Interviewer: How can a nanobody grip a site on cytochrome b561 from Pseudomonadota where charged helical side chains sit beside a greasy, aromatic patch?

The target sequence is: MLNSTAQIETSNPSRLIRRLCKHWSHKFEVSFDDQQGRIAFGEAQCLLTAGTGSLTAQVQTEDEAQLTRMETVVADHLQRMSADETFNFVWQR

The starting nanobody is: EVQLVESGGGLVQPGGSLTLSCAASGSTVSDAYLAWYRQAPGKKRELVAGIASGGITSYADSVKGRFTISRDNAKNSVYLQMNSLRAEDTAVYYCAVYLDPVGPPAHWGQGTLVTVSS

Folding the sequences together gives this model.
Amino acid sequence: MLNSTAQIETSNPSRLIRRLCKHWSHKFEVSFDDQQGRIAFGEAQCLLTAGTGSLTAQVQTEDEAQLTRMETVVADHLQRMSADETFNFVWQR
Amino acid sequence: EVQLVESGGGLVQPGGSLTLSCAASGSTVSDAYLAWYRQAPGKKRELVAGIASGGITSYADSVKGRFTISRDNAKNSVYLQMNSLRAEDTAVYYCAVYLDPVGPPAHWGQGTLVTVSS
Repeated sequence: MLNSTAQIETSNPSRLIRRLCKHWSHKFEVSFDDQQGRIAFGEAQCLLTAGTGSLTAQVQTEDEAQLTRMETVVADHLQRMSADETFNFVWQR
Repeated sequence: EVQLVESGGGLVQPGGSLTLSCAASGSTVSDAYLAWYRQAPGKKRELVAGIASGGITSYADSVKGRFTISRDNAKNSVYLQMNSLRAEDTAVYYCAVYLDPVGPPAHWGQGTLVTVSS
């Protein structure tokens, strides 16, 4: 099981959790509230956690190529879901 | 159904450059994650580069600084600019489209051969 984590600064972490989770809820198992979100992509998952002025995203999967893709796709979606903020993703494995 | 056709492969000397193209047909891929993979003889297919729909990119460590992935949604296409080519870059290069964040590619191209040899 491979993991990667990034923390971004945002004034609206709960909104980002809600928007990302709703975006994928039609296709994947999703659960969320204002503090946490989980999106299950079969054997892989994305976990979202709200902090004070921050959002932490964690991606978990079985292989490195899929991990790289998940990092890229999750970052891209989160960035597109904020009109007013530019995020800097630094993924730590 | 989406079909992917790669082009631009060929024989090139070490240190040279090539641009690979992949044209998609049958449906737009503007919302998809697009990737280039390669497979050398006797090796597993490996991810070379990927580009998300919004333009965020990723690269294998072995090609960082030498290869650039890009997309042109108006032409329904993805490209791989390969510079400073080395013998170990010799492989069949495939483009792939993903419709989901994980899981296998929904579609593969048939591949284009790149040979780096003096």

Designer: It has to cover nonpolar surface while leaving the charges with partners or water. All structures and binding effects here are computed, and only experiments could confirm them. Numbering runs sequentially along each chain, not by an antibody scheme. Mutations are always in the nanobody, their contact partners are in the target, and each mutant is compared with the template, the best design so far.

Interviewer: What happens with Tyr33Ile, Tyr98Asp and Asp100Tyr?

Designer: Tyr33 in CDR1 lies against Arg69, Thr72 and Val73. In CDR3, Tyr98 rests on Arg69, while Asp100 pairs with Lys27 and makes a backbone hydrogen bond to Arg69. The mutant is predicted to weaken binding greatly. No reliable pose emerges, perhaps because several partners of Arg69 change together.

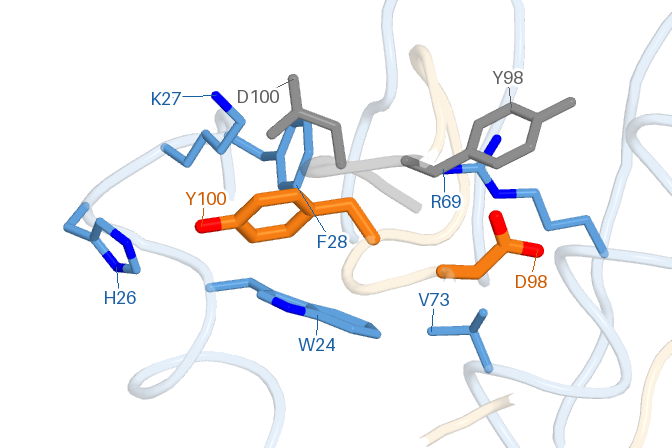
Asp100Tyr and Tyr98Asp near Lys27 and Arg69, with old side chains gray, new ones orange and target residues blue. Dashes in these pictures mark polar contacts in a single prediction; a bond that most other predictions lack is treated as absent in the text.

Interviewer: And Gly55Asn, in CDR2?

Designer: Gly55 only grazes Asp76. Predicted binding is essentially unchanged. Asparagine also just brushes Asp76, and the template keeps glycine.

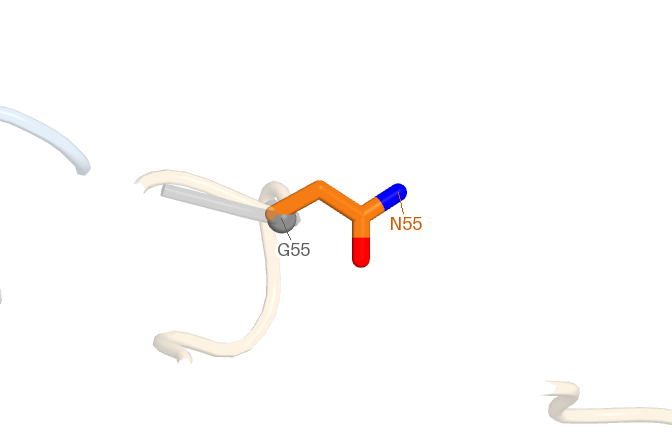
Gly55Asn, with no target residue close enough to draw.

Interviewer: What about its neighbour, Ile56His?

Designer: Ile56 covers Thr72, Ala75 and Asp76 on the helix. Modelled binding stays about level, so isoleucine remains. Histidine trades Thr72 for Gln79 and hydrogen-bonds to Asp76, apparently an even exchange.

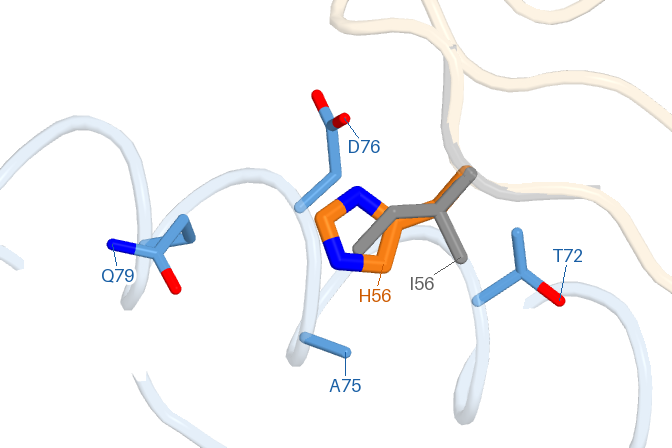
Ile56His beside target Thr72, Ala75, Asp76 and Gln79.

Interviewer: Suppose CDR2 takes Ser53Tyr, Gly54Asn, Ile56Asn and Thr57Asn.

Designer: Alongside Ile56's helix contacts, Ser53 skims Asp76 and Arg80, Gly54's backbone bonds to Asp76, and Thr57 grazes Thr72. This set is predicted to weaken binding. Asn56 hydrogen-bonds to Asp76 but leaves Thr72 and Ala75, and nanobody Ser58 loses its bond to Thr72. New contacts with Arg80 seemingly cannot compensate.

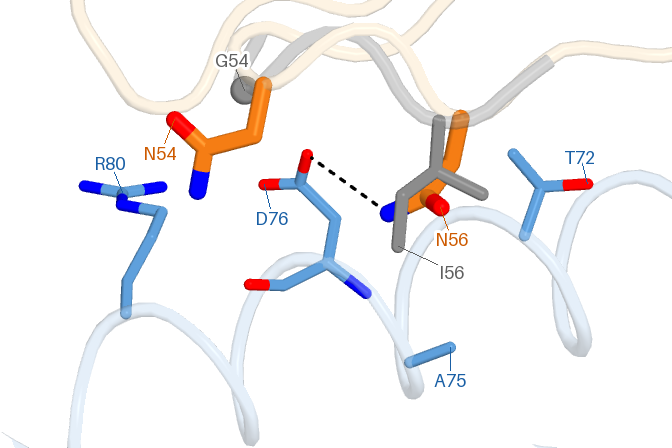
Ile56Asn and Gly54Asn with target Thr72, Ala75, Asp76 and Arg80.

Interviewer: How does Ala52Tyr fare?

Designer: Ala52 in CDR2 sits against Asp76. Predicted binding falls sharply, with no dependable pose. There is probably too little room for a ring.

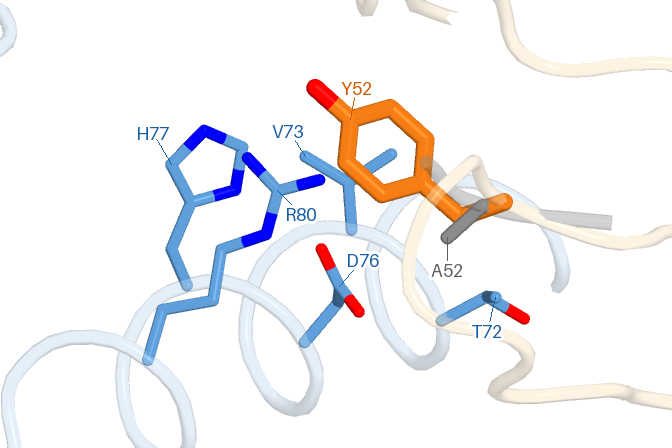
Ala52Tyr among target Thr72, Val73, Asp76 and His77.

Interviewer: What of Tyr33Arg, Tyr98Asp, Pro101Val and Gly103Thr?

Designer: All four original residues contact Arg69, and Pro101 also meets Trp24, Phe28 and Phe41. Much weaker binding is expected, and the nanobody cannot be placed confidently. Lost aromatic packing or an altered CDR3 shape could be responsible.

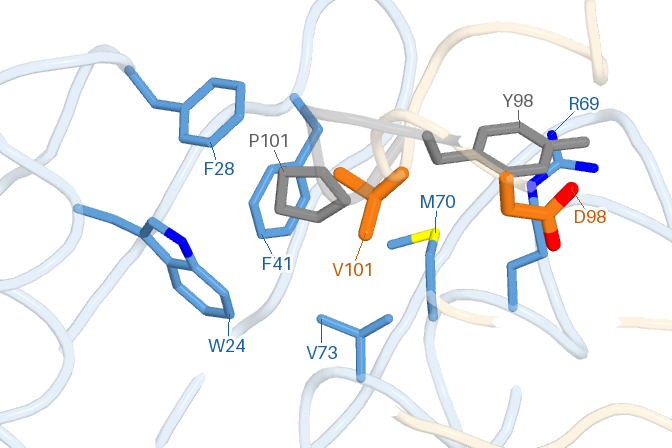
Pro101Val and Tyr98Asp near target Trp24, Phe28, Phe41 and Arg69.

Interviewer: And Tyr33Thr, Gly54Glu, Ile56Gln and Val102Ile?

Designer: The first three positions hold the helix, while Val102 in CDR3 touches Phe41, Gln66 and Met70. Together these are predicted to weaken binding severely, leaving the pose uncertain. Glutamate might repel Asp76, but its effect is not isolated.

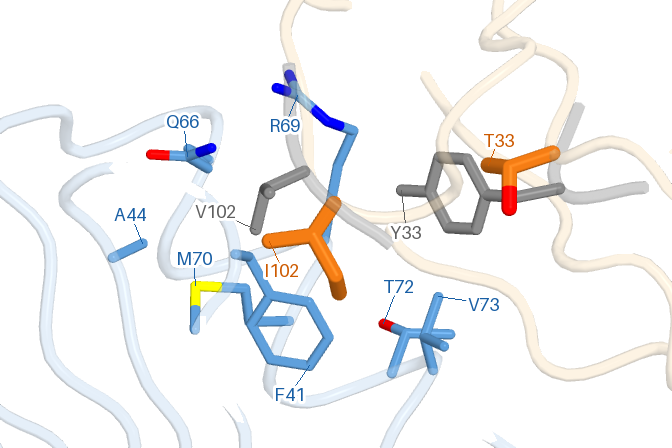
Val102Ile and Tyr33Thr with target Phe41, Arg69, Met70 and Val73.

Interviewer: What do Asp100Glu, Gly103Lys and Pro104Arg do?

Designer: Asp100 pairs with Lys27, both it and Gly103 make backbone bonds to Arg69, and Pro104 has no steady partner. The combination is predicted to strengthen binding and becomes the template. Those backbone bonds go, but Glu100 keeps the salt bridge, Lys103 lies against Phe28, and nanobody Tyr98 hydrogen-bonds to Arg69. The loop may simply sit better.

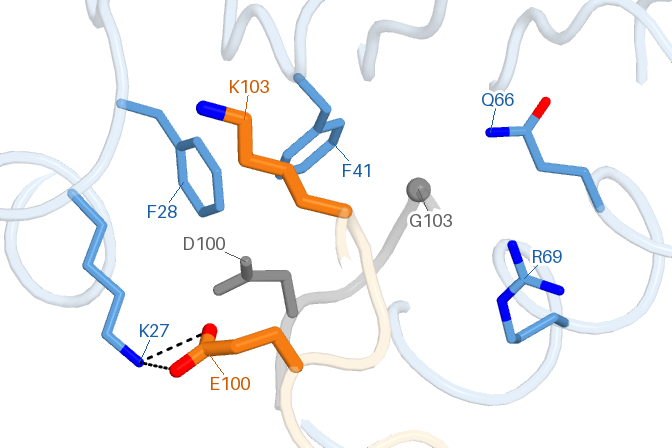
Asp100Glu and Gly103Lys beside target Lys27, Phe28 and Arg69.

Interviewer: From there, what about Tyr33Ser, Ser53His, Ser58His and Pro101Glu?

Designer: Tyr33 covers the helix, Ser53 skims it, Ser58 bonds to Thr72, and Pro101 now contacts Arg69 and Val73. Computed binding is far weaker, without a trustworthy pose. Removing a ring and putting charge near nonpolar surface are both plausible causes.

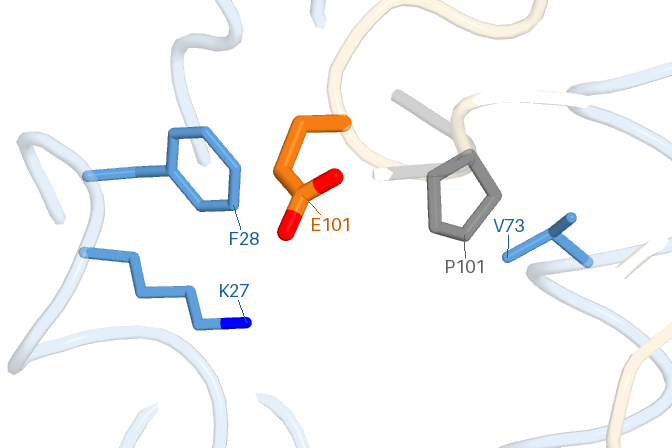
Pro101Glu laid onto the earlier pose, near target Lys27, Phe28 and Val73.

Interviewer: And Ser53Gly alone?

Designer: Serine makes only glancing contact with Asp76 and Arg80. Removing its side chain is predicted to strengthen binding, so Gly53 is carried forward. Nanobody Asp31 gains a salt bridge with Arg80, and Pro101 shifts from Val73 to Phe28 and Met70. Glycine may give the neighbouring loops room to settle.

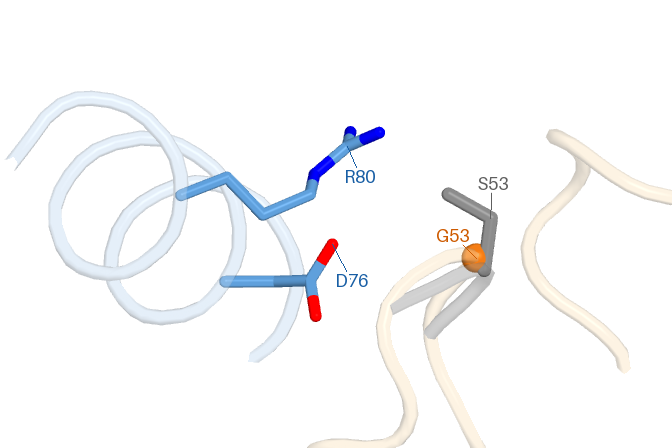
Ser53Gly next to target Asp76 and Arg80.

Interviewer: What if Val102Pro accompanies the reversions Gly53Ser, Glu100Asp and Arg104Pro?

Designer: In this template, Val102 meets Phe41, Ala44, Gln66 and Met70. Gly53 brushes Asp76, Glu100 grazes Lys27 and Phe28, and Arg104 has no stable contact. The prediction is weaker binding. Pro102 still reaches the aromatic patch, but the bridge from Asp31 to target Arg80 disappears, consistent with serine's return.

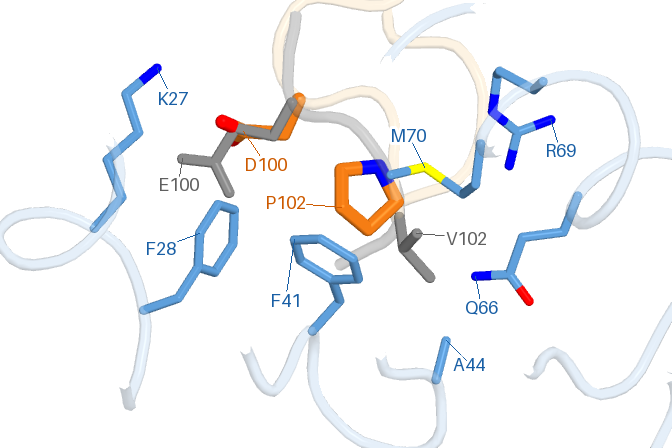
Val102Pro and Glu100Asp near target Lys27, Phe28, Phe41 and Met70.

Interviewer: How does Ile56Asn behave by itself?

Designer: Ile56 spans Thr72, Ala75 and Asp76, with a backbone bond to the last. The swap is predicted to weaken binding greatly. Asparagine retains only Asp76. Since histidine is tolerated in the starting design, this position probably needs enough bulk to cover the helix.

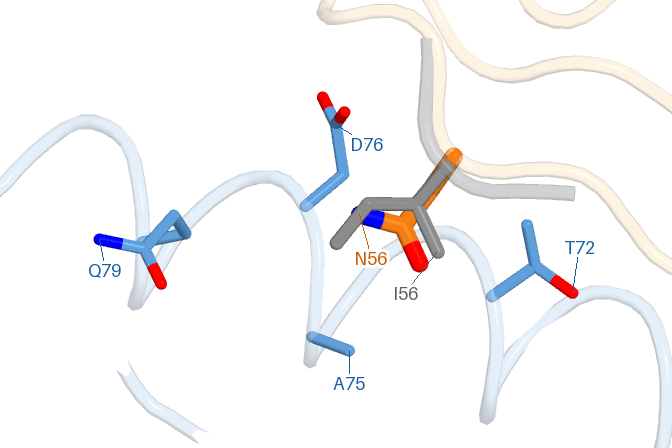
Ile56Asn against target Thr72, Ala75 and Asp76.

Interviewer: What follows from Gly53Pro, Gly55Asp and Val102Leu?

Designer: Gly53 brushes Asp76, Gly55 now makes a backbone bond to it, and Val102 occupies the nonpolar patch. Modelled binding drops steeply. The pose shifts, and although Leu102 reaches more aromatic rings, Asp55 loses contact and the bridge to Arg80 breaks. A stiffer turn or repulsion from Asp76 may contribute.

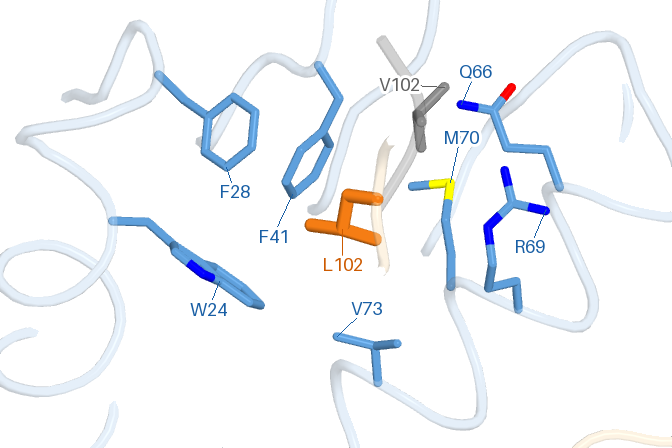
Val102Leu among target Trp24, Phe28, Phe41 and Met70.

Interviewer: And Ala52Gly, Gly54Thr, Tyr98Glu and Lys103Asn?

Designer: Ala52 touches Thr72 and Asp76, Gly54 bonds to Asp76, Tyr98 holds Arg69, and Lys103 lies on Phe28 and Phe41. Binding is expected to be far weaker. Glu98 forms a salt bridge with Arg69 and Thr54 adds helix contacts, but packing at 52 and 103 fades, as does the bridge to Arg80. The new polar contacts may not repay those losses.

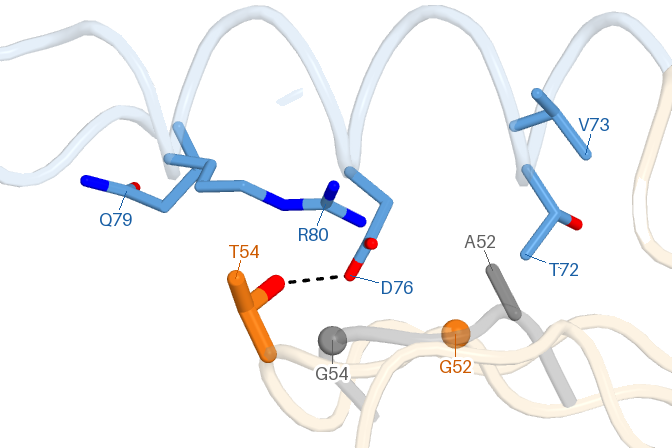
Gly54Thr and Ala52Gly with target Thr72, Asp76, Gln79 and Arg80.

Interviewer: What about Asp31Tyr, Tyr33Ala, Gly53Asn and Ile56Ser?

Designer: Asp31 pairs with Arg80, Gly53 skims Asp76, and Tyr33 and Ile56 cover the helix. A large loss of binding is predicted, with no credible pose. Shrinking both packing residues while removing a charge pair probably leaves too little grip.

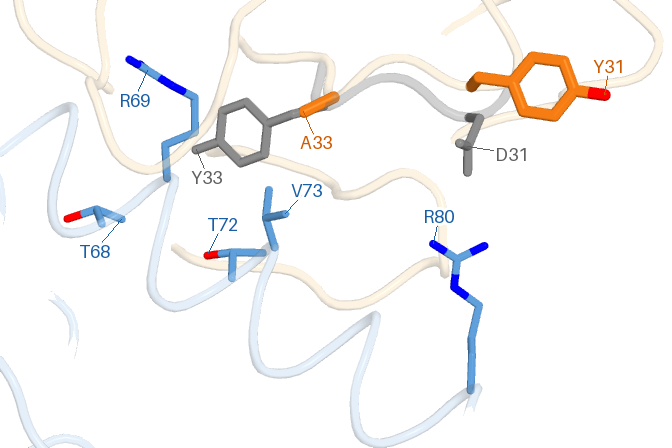
Asp31Tyr and Tyr33Ala laid onto the earlier pose, near target Arg69, Thr72 and Arg80.

Interviewer: What does Ala52Gly do alone?

Designer: Alanine nestles against Thr72 and Asp76. Deleting its methyl group is predicted to weaken binding sharply. Gly52 hardly reaches either, although Gly53 gains a backbone bond to Asp76. Taken with the tyrosine result, this suggests a small space that needs filling.

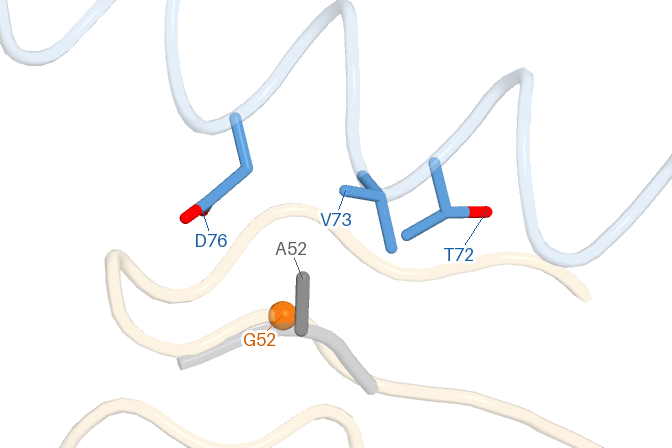
Ala52Gly beside target Thr72, Val73 and Asp76.

Interviewer: And Leu99Glu, Val102Ala, Lys103Gly and Pro105Tyr?

Designer: Leu99 and Pro105 lack steady partners, Val102 meets Phe41, Ala44, Gln66 and Met70, and Lys103 lies on Phe28 and Phe41. This mutant is predicted to strengthen binding and becomes the template. Ala102 sits among Trp24, Phe28, Phe41 and Met70, Gly103 regains its backbone bond to Arg69, and nanobody Glu100 hydrogen-bonds to Trp24. Smaller residues may let the loop fit closer. Contacts explain no role for Glu99 or Tyr105.

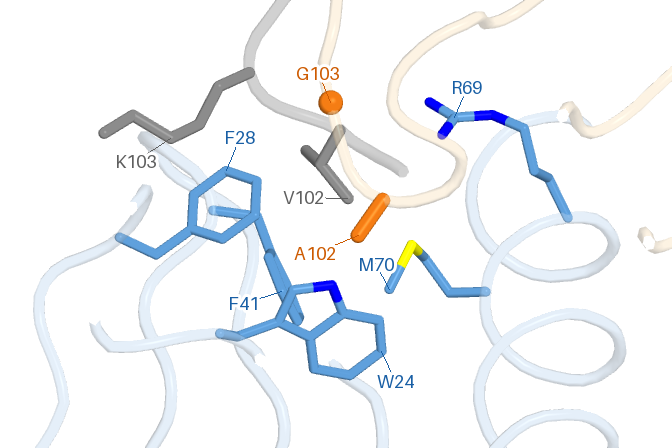
Val102Ala and Lys103Gly near target Trp24, Phe28, Phe41 and Arg69, with the old binder laid onto the new pose.

Interviewer: Which design is best overall?

Designer: That one, with a confidently modelled interface and much stronger predicted binding than the start. It carries Ser53Gly, Leu99Glu, Asp100Glu, Val102Ala, Pro104Arg and Pro105Tyr.

Its sequence is: EVQLVESGGGLVQPGGSLTLSCAASGSTVSDAYLAWYRQAPGKKRELVAGIAGGGITSYADSVKGRFTISRDNAKNSVYLQMNSLRAEDTAVYYCAVYEEPAGRYAHWGQGTLVTVSS

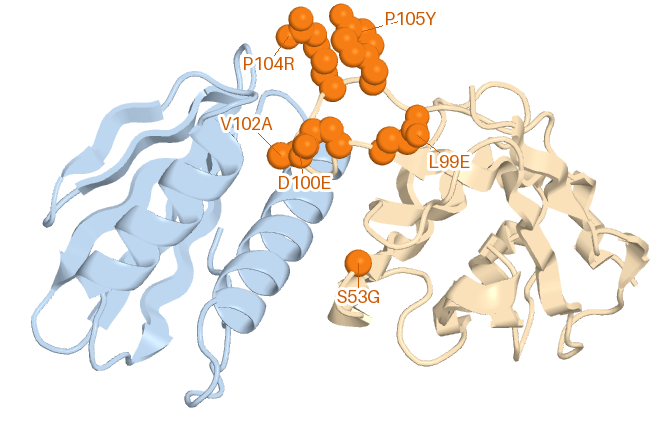
The final complex, with the target pale blue, the nanobody pale orange and side chains that differ from the start as orange spheres.

Interviewer: So what does this target want from a binder?

Designer: Along the helix, the predictions favor alanine at nanobody position 52, glycine at 53 and a bulky residue such as isoleucine at 56, each supported by single mutations. Around them, Tyr33 and Tyr98 lay rings against Arg69, framework Leu47 covers Ala65 and Thr68, Ser58 bonds to Thr72, and Gly54's backbone bonds to Asp76.

At the aromatic patch, they favor a compact CDR3 tip of Pro101, Ala102 and Gly103, with Glu100 reaching Lys27 and Trp24, though that evidence comes from combined mutations. They disfavor a ring or glycine at 52, asparagine at 56, and combinations that replace Tyr33 or Tyr98. Extra polar contacts seem a poor substitute for close packing.